Substitutions in a minibinder designed against a Myxococcia GIY-YIG protein

The target was a GIY-YIG domain-containing protein from Myxococcia.

Target sequence: MYKVYRGINHTKKEVYFGVAKDVKARRDGSHCRGGTKALKHWNCEKDRIVWKEISNHYKQERASQTAHALEKNYKHPQRFKNIQTSGI

Starting binder sequence: SSSLIEFKDPASEMAFLMVLMGKSLDAFRRLFPGLSPRTLQRLFTRGRREVRAFYREDAAEAAAADDDDEEEEQ

Predicted complex (target, then binder):
């Protein structure tokens, strides 16, 4: 089961969409330890970040399509910037 | 706590995404030509409601984050 998830950084005013089987592990490992290049400037200890799961998919390519559509089209009410993650 | 949008089927999810992308009901209908006009309208109307709720939650969260809500407890 692949999950589409979202992180909103209220400190940096940025929005990130990703895909993972285990969102908690991906969030705590890759995103907060500098393993995600697009998020190297996020500070999980100081920044106010809220994570949310959006949808579930059996197939990775479906989850990736959904995450990409969100990345391109989501418009945060306070106009936070969507982080662009080309190639995902 | 998580707020998961559970889609019953691919058409329901596509309606949500197409509304979010600003696409029309006609564009949605072209993707699912086997669905009746009533079904297409119902799915798209539901999609509109779901996108609105999605953004309302985000607006409320942003408003709460702007409050001086970090009070130190000693």
């Amino acid at each position: 089961m692949y999950k589409v998830y979202r992180g909103i950084n209220h400190t940096k005013k940025e929005v990130y969409f990703g895909v993972a089987k285990d969102v908690k592990a991906r969030r705590d490992g890759s995103h907060c330890r500098g393993g995600t290049k697009a998020l190297k400037h996020w500070n999980c200890e100081k920044d106010r970040i809220v994570w949310k799961e959006i949808s579930n998919h059996y197939k990775q390519e479906r989850a990736s399509q959904t995450a990409h559509a969100l990345e391109k089209n989501y418009k945060h009410p306070q106009r936070f910037k969507n982080i662009q993650t080309s190639g995902i | 706590s998580s707020s998961l949008i559970e889609f019953k089927d691919p058409a329901s999810e596509m309606a949500f995404l197409m509304v979010l992308m600003g696409k029309s009901l006609d564009a949605f209908r072209r993707l699912f030509p086997g669905l009746s006009p009533r079904t297409l309208q119902r799915l798209f109307t539901r999609g509109r409601r779901e996108v609105r709720a999605f953004y309302r939650e985000d607006a409320a969260e942003a408003a709460a984050a702007d409050d001086d809500d970090e009070e130190e407890e000693q």

All structures and effects below were computed, not measured, and real binding may differ.

Mutant 1. E13A was predicted to destabilize the complex relative to the starting design, the first baseline. In binder helix 1, E13 had hydrogen-bonded to target H57 and T66 and formed a salt bridge with target R62. Alanine can do neither, which probably explains why the mutant could not be placed reliably.

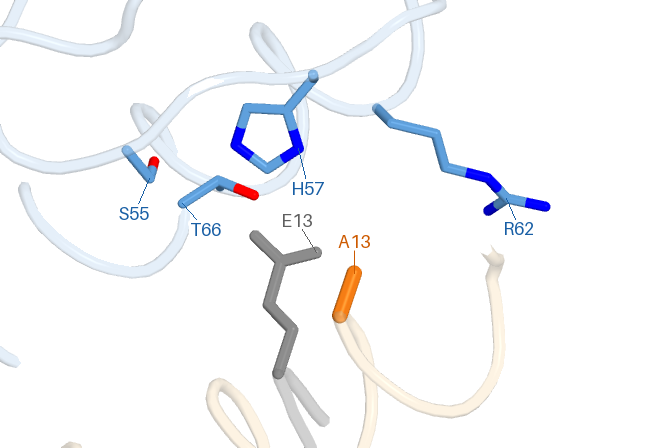
Binder substitution E13A, with the old side chain in gray, the new one in orange, and target S55, H57, R62 and T66 in blue. The close-ups each come from a single predicted structure, whose polar contacts are dashed; some don't hold up in repeat predictions, and the text doesn't count them.

Mutant 2. E61S underperformed in silico. E61, in binder helix 4, had rested against target H10 and V50, and the mutant had no dependable binding mode. Serine may be too short for this surface, and it also removes a negative charge near basic target residues.

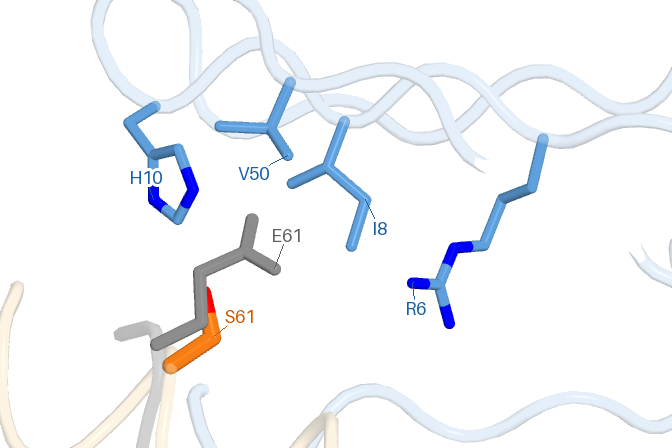
E61S beside target R6, I8, H10 and V50.

Mutant 3. L20Y+A65E was expected to reduce affinity. L20 in helix 1 had packed against target L70 and N73, and A65 in helix 4 against target H10. Either larger side chain could have crowded its site, but the mutant's position was too uncertain to tell.

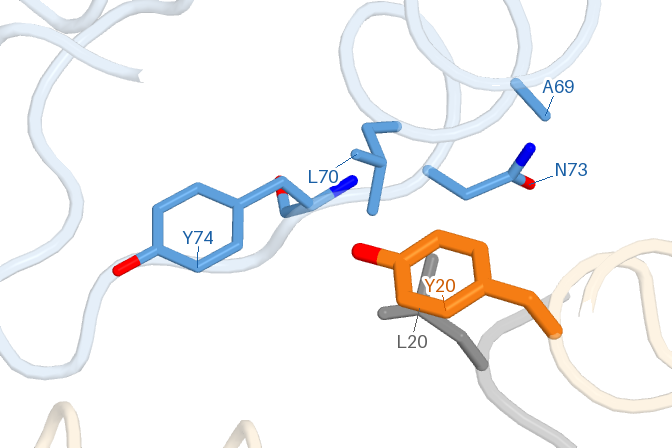
L20Y near target A69, L70, N73 and Y74.

Mutant 4. I5F was predicted to be harmless, without improving on the baseline, and was not kept. This residue in the binder's N-terminal loop retained its backbone hydrogen bond to I54 on a target strand, an interaction that needs no particular side chain. Binder L4 exchanged packing on target E53 and I54 for a backbone bond to E53.

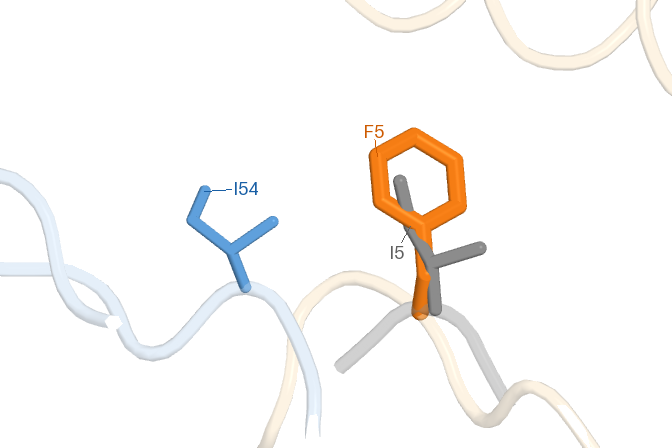
I5F next to target I54.

Mutant 5. A59I was predicted to diminish binding. A59, early in helix 4, had lain against target P77. No trustworthy arrangement emerged with isoleucine, whose branched side chain may fit poorly there and is less favorable in a helix.

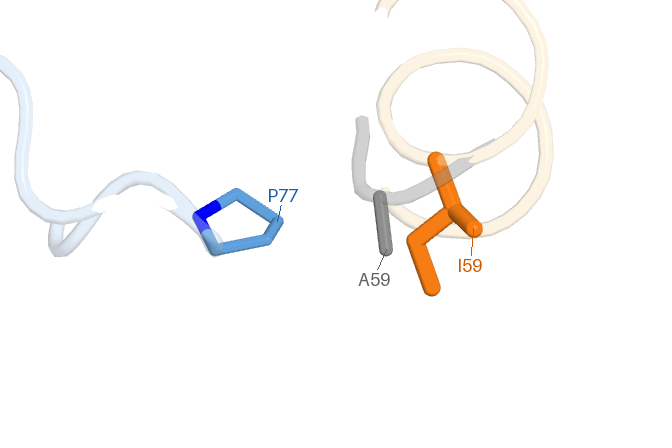
A59I next to target P77.

Mutant 6. Y55F outperformed the starting design in silico and became the baseline. In helix 3, Y55 had packed on target Y74, K75 and P77 and hydrogen-bonded to the K75 backbone; phenylalanine kept only the Y74 contact. Binder E13 also lost its bond to target T66, and binder L20 and M21 left target N73. However, binder I5 gained packing on target S55 and a backbone bond to target N56, to which binder E6 also bonded. The benefit may have come from this closer fit along the strand.

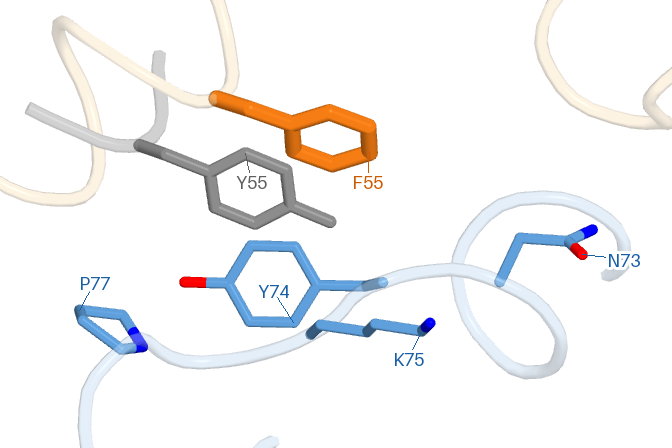
Y55F with target N73, Y74, K75 and P77.

Mutant 7. S1Q+E6K, both in the N-terminal loop, was predicted to be harmful. Position 1 had no lasting target contact in either form. E6 had packed on and hydrogen-bonded to target N56, whereas lysine only grazed it, making E6K the likelier, though unproven, cause.

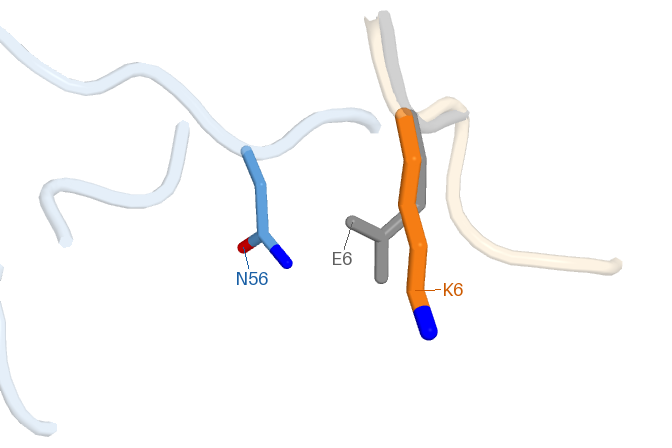
E6K beside target N56.

Mutant 8. I5V was expected to lower affinity. Valine preserved the backbone bonds to target I54 and N56 and the contact with S55, but no longer packed on I54. Binder L20 also lost target A69, while binder A62 gained target P77. Since phenylalanine had been tolerated earlier, position 5 may need at least the bulk of isoleucine.

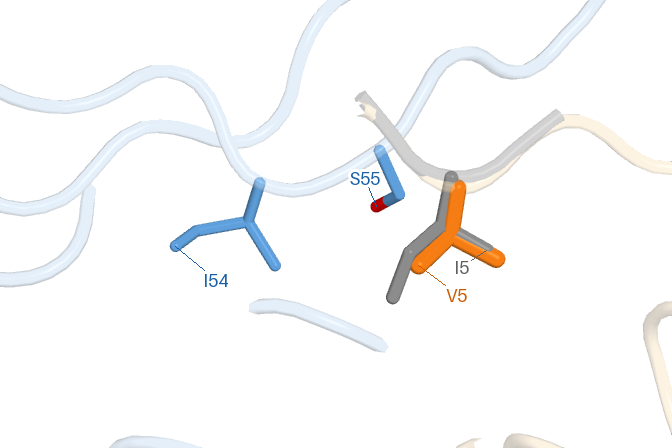
I5V alongside target I54 and S55.

Mutant 9. A65G+D66R was predicted to stabilize the complex, and both substitutions were carried forward. At the end of helix 4, A65 had by then no persistent target contact, and glycine only brushed target H10, R48 and V50. D66, in the following loop, gave up a salt bridge with target R48 for arginine's marginal contact with V50. Binder D58 gained a salt bridge with target K52, while binder F54 lost target Y74. These contacts did not clearly explain the gain, and neither substitution was tested alone.

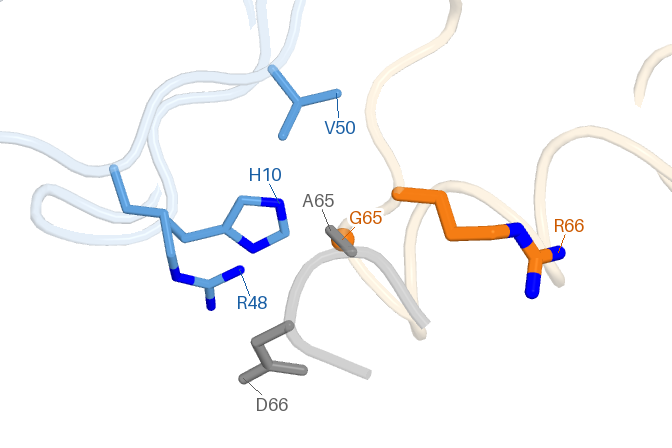
A65G+D66R near target H10, R48 and V50.

Mutant 10. L17Q+A62P was predicted to diminish binding sharply. L17 in helix 1 had packed on target Q65 and T66; glutamine kept only T66 packing but hydrogen-bonded to T66 and the target R62 backbone. In helix 4, proline lost the contact of A62 with target P77, and the bridge from binder D58 to target K52 disappeared. Lost hydrophobic packing, helix distortion by proline, or both could have been responsible.

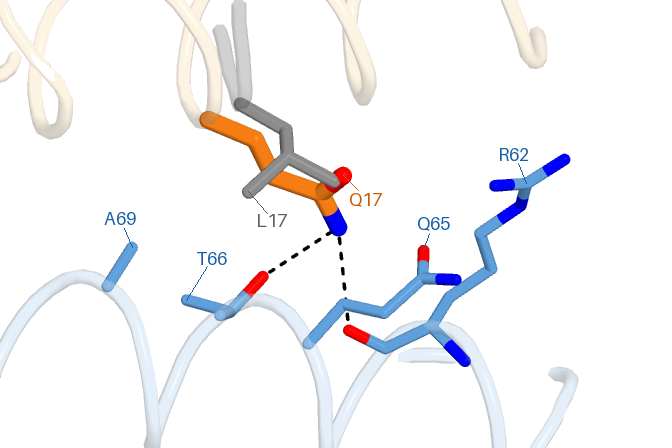
L17Q with target R62, Q65, T66 and A69.

Mutant 11. D58K+E71Y underperformed the baseline in silico. D58, in the loop between helices 3 and 4, had formed salt bridges with target R6 and K52 and a hydrogen bond to target Y74. Lysine packed on R6 and Y74 but brought positive charge close to R6 and K52, and the binder shifted. Repulsion was the plausible cause, as position 71 in the tail stayed free of steady target contacts.

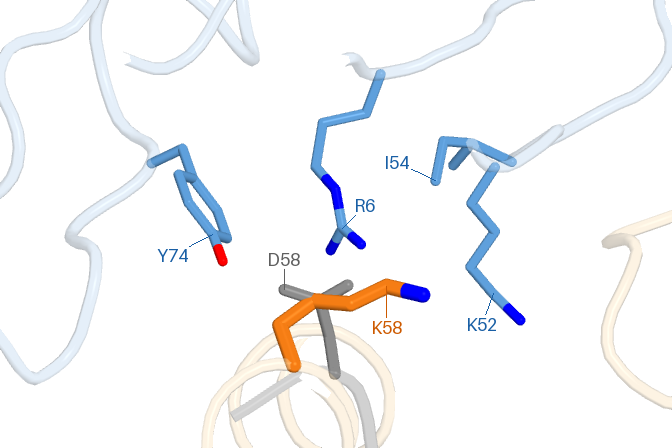
D58K among target R6, K52, I54 and Y74.

Mutant 12. E13M+A63P was predicted to destabilize the complex severely, and its binding mode was unresolved. E13 had hydrogen-bonded to target H57 and packed on R62, while A63 had only skimmed target P77. Methionine lacks the carboxylate and proline could disrupt helix 4, so both may have contributed.

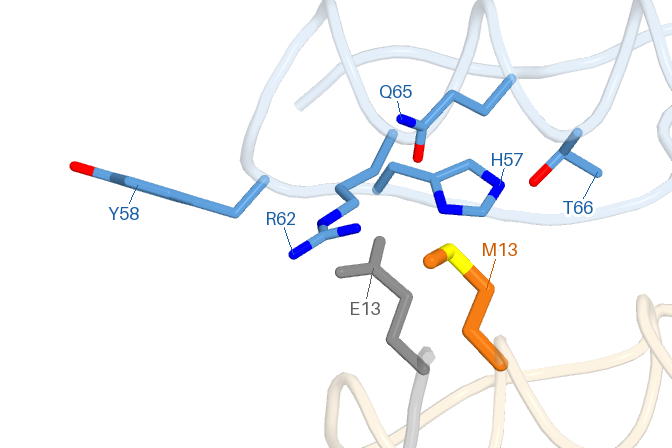
E13M with target H57, Y58, R62, Q65 and T66.

Mutant 13. L4F+E13K was expected to reduce affinity greatly. L4, in the N-terminal loop, had lain along target E53, I54, S55 and N56, and E13 had engaged target H57 and R62. The mutant could not be positioned with confidence. Lysine near R62 would probably be repelled, although a penalty from the bulkier phenylalanine could not be excluded.

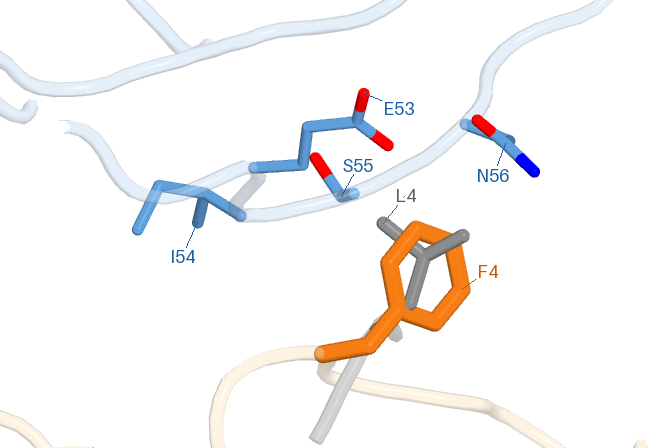
L4F along target E53, I54, S55 and N56.

Mutant 14. E13N+L20I, both in helix 1, was predicted to be very harmful. Asparagine bonded to target T66 in place of the glutamate's contacts with H57 and R62, and isoleucine kept target L70 but lost A69. The binder moved, and its D58 lost the bridge to target K52. The shorter, neutral residue at position 13 may have failed to anchor the helix, but its effect was not isolated.

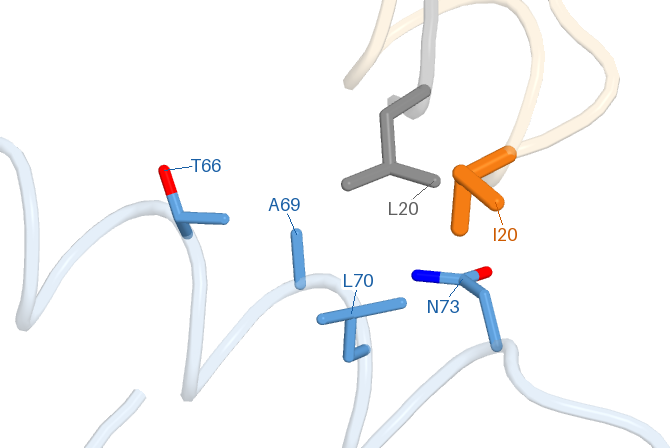
L20I near target T66, A69, L70 and N73.

Mutant 15. L4V was expected to leave affinity essentially unchanged and was not adopted. Valine still packed on target E53 and S55 but no longer on I54 or N56, suggesting that the extra reach of leucine mattered little.

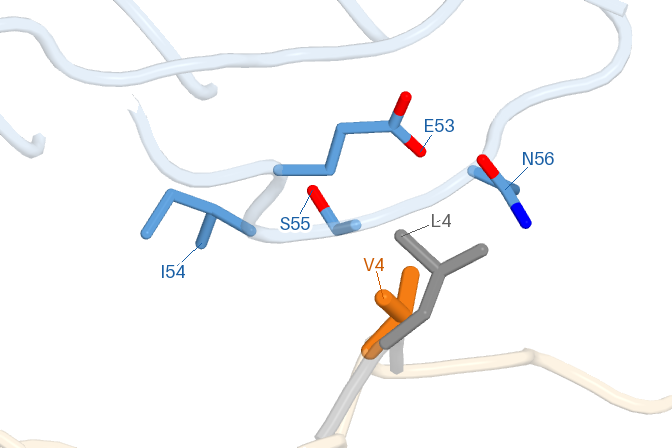
L4V along target E53, I54, S55 and N56.

Mutant 16. D69E was predicted to be neutral, and the baseline stood. In the binder's tail, aspartate had made only glancing contact with target R27, and glutamate made no steady contact. A conservative change at so peripheral a site probably had little to disturb.

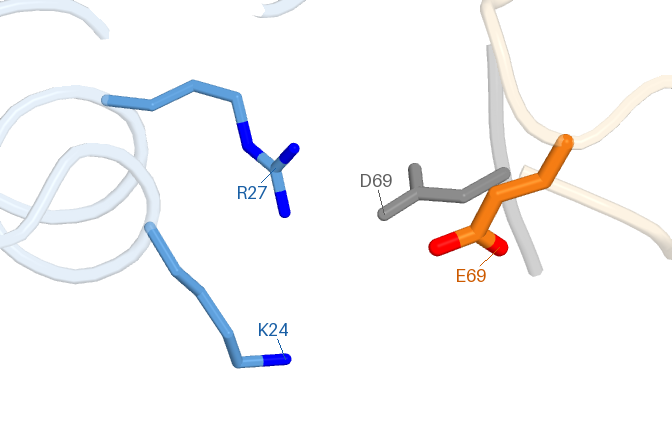
D69E with target K24 and R27.

Mutant 17. F54A was predicted to boost binding and became the new baseline. In helix 3, F54 had packed on target I54 and L70; alanine instead hydrogen-bonded through its backbone to target R6. Binder D58 lost target R6 and Y74, but binder E61 took up a salt bridge with R6, binder E57 bonded to target H76, and binder F7 packed on target S55. Removing the ring may have let the binder settle into a better polar arrangement.

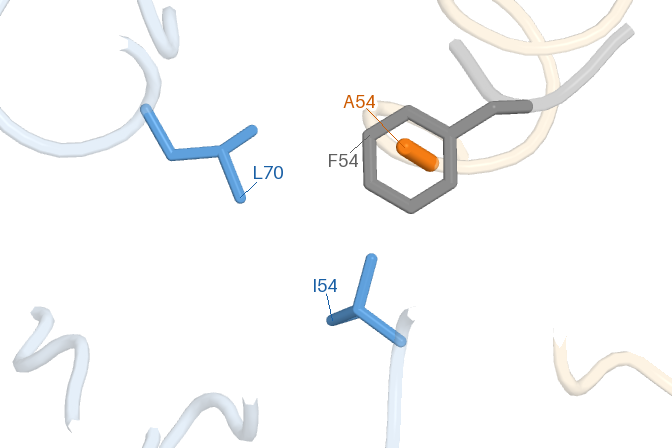
F54A beside target I54 and L70.

Mutant 18. K23M underperformed in silico. Neither residue at this binder loop position contacted the target consistently. Elsewhere, binder L17 lost target T66, binder E57 lost target H76, and the binder A54 backbone switched from target R6 to K52, while binder D58 regained R6. The effect was presumably indirect, and the contacts did not reveal its origin.

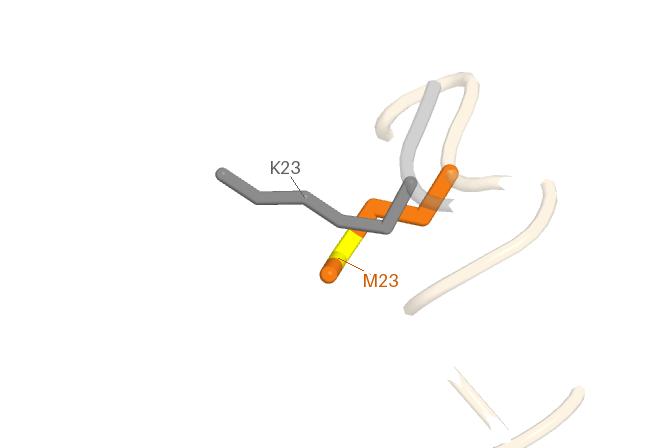
K23M, with no target residue close enough to be drawn.

Mutant 19. E13Q+A64M was predicted to diminish binding substantially. E13 had hydrogen-bonded to target H57 and formed a salt bridge with R62; glutamine instead packed on target S55 and bonded to the N56 backbone as the binder shifted. In helix 4, methionine lost the backbone bond of A64 to target R48. Glutamine resembles glutamate in size, which pointed to the importance of charge, though A64M may have shared the responsibility.

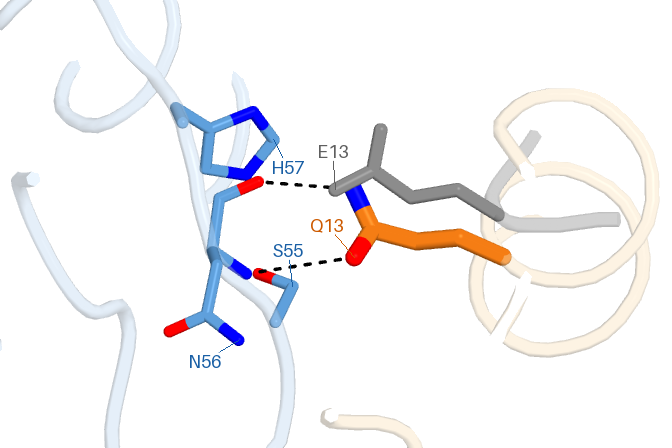
E13Q with target S55, N56 and H57, the old binder laid onto the new pose.

The best design was mutant 17, which carried F54A+Y55F+A65G+D66R. It far outperformed the starting design in silico, and its interface was modelled with confidence.

Final binder sequence: SSSLIEFKDPASEMAFLMVLMGKSLDAFRRLFPGLSPRTLQRLFTRGRREVRAAFREDAAEAAAGRDDDEEEEQ

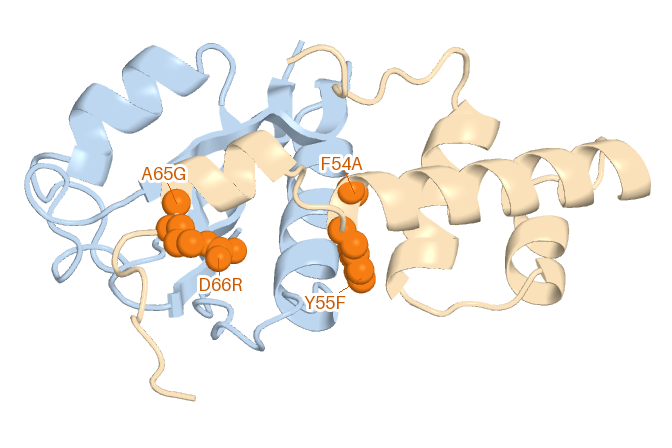
The whole final complex, with the target in pale blue, the binder in pale orange, and side chains that differ from the start as orange spheres.

The predictions favored glutamate at binder position 13, facing target H57 and R62. Every mutant that replaced it fared worse, although only alanine was tested alone. They also favored backbone pairing of binder I5 with target I54 and N56, with a bulky hydrophobic side chain at position 5 and, less certainly, glutamate at position 6. Position 4 accepted leucine or valine. Binder L17 and L20 covered the target helix from Q65 to L70, and leucine appeared the safer choice at both, though they were changed only in double mutants.

On the other side of the interface, the predictions favored alanine at binder position 54 and phenylalanine at 55, the latter against target L70, N73 and Y74. Acidic binder residues suited the region around target R6, H10 and H76, where E61 and E57 made polar contacts. The backbone of binder residues 64 to 66 bonded to target R48, with glycine and arginine at 65 and 66 favored as a pair. Changes to avoid, on this computed evidence, included lysine facing target R6, K52 or R62, serine at binder position 61, isoleucine at 59, methionine at 23 and, tentatively, proline within helix 4.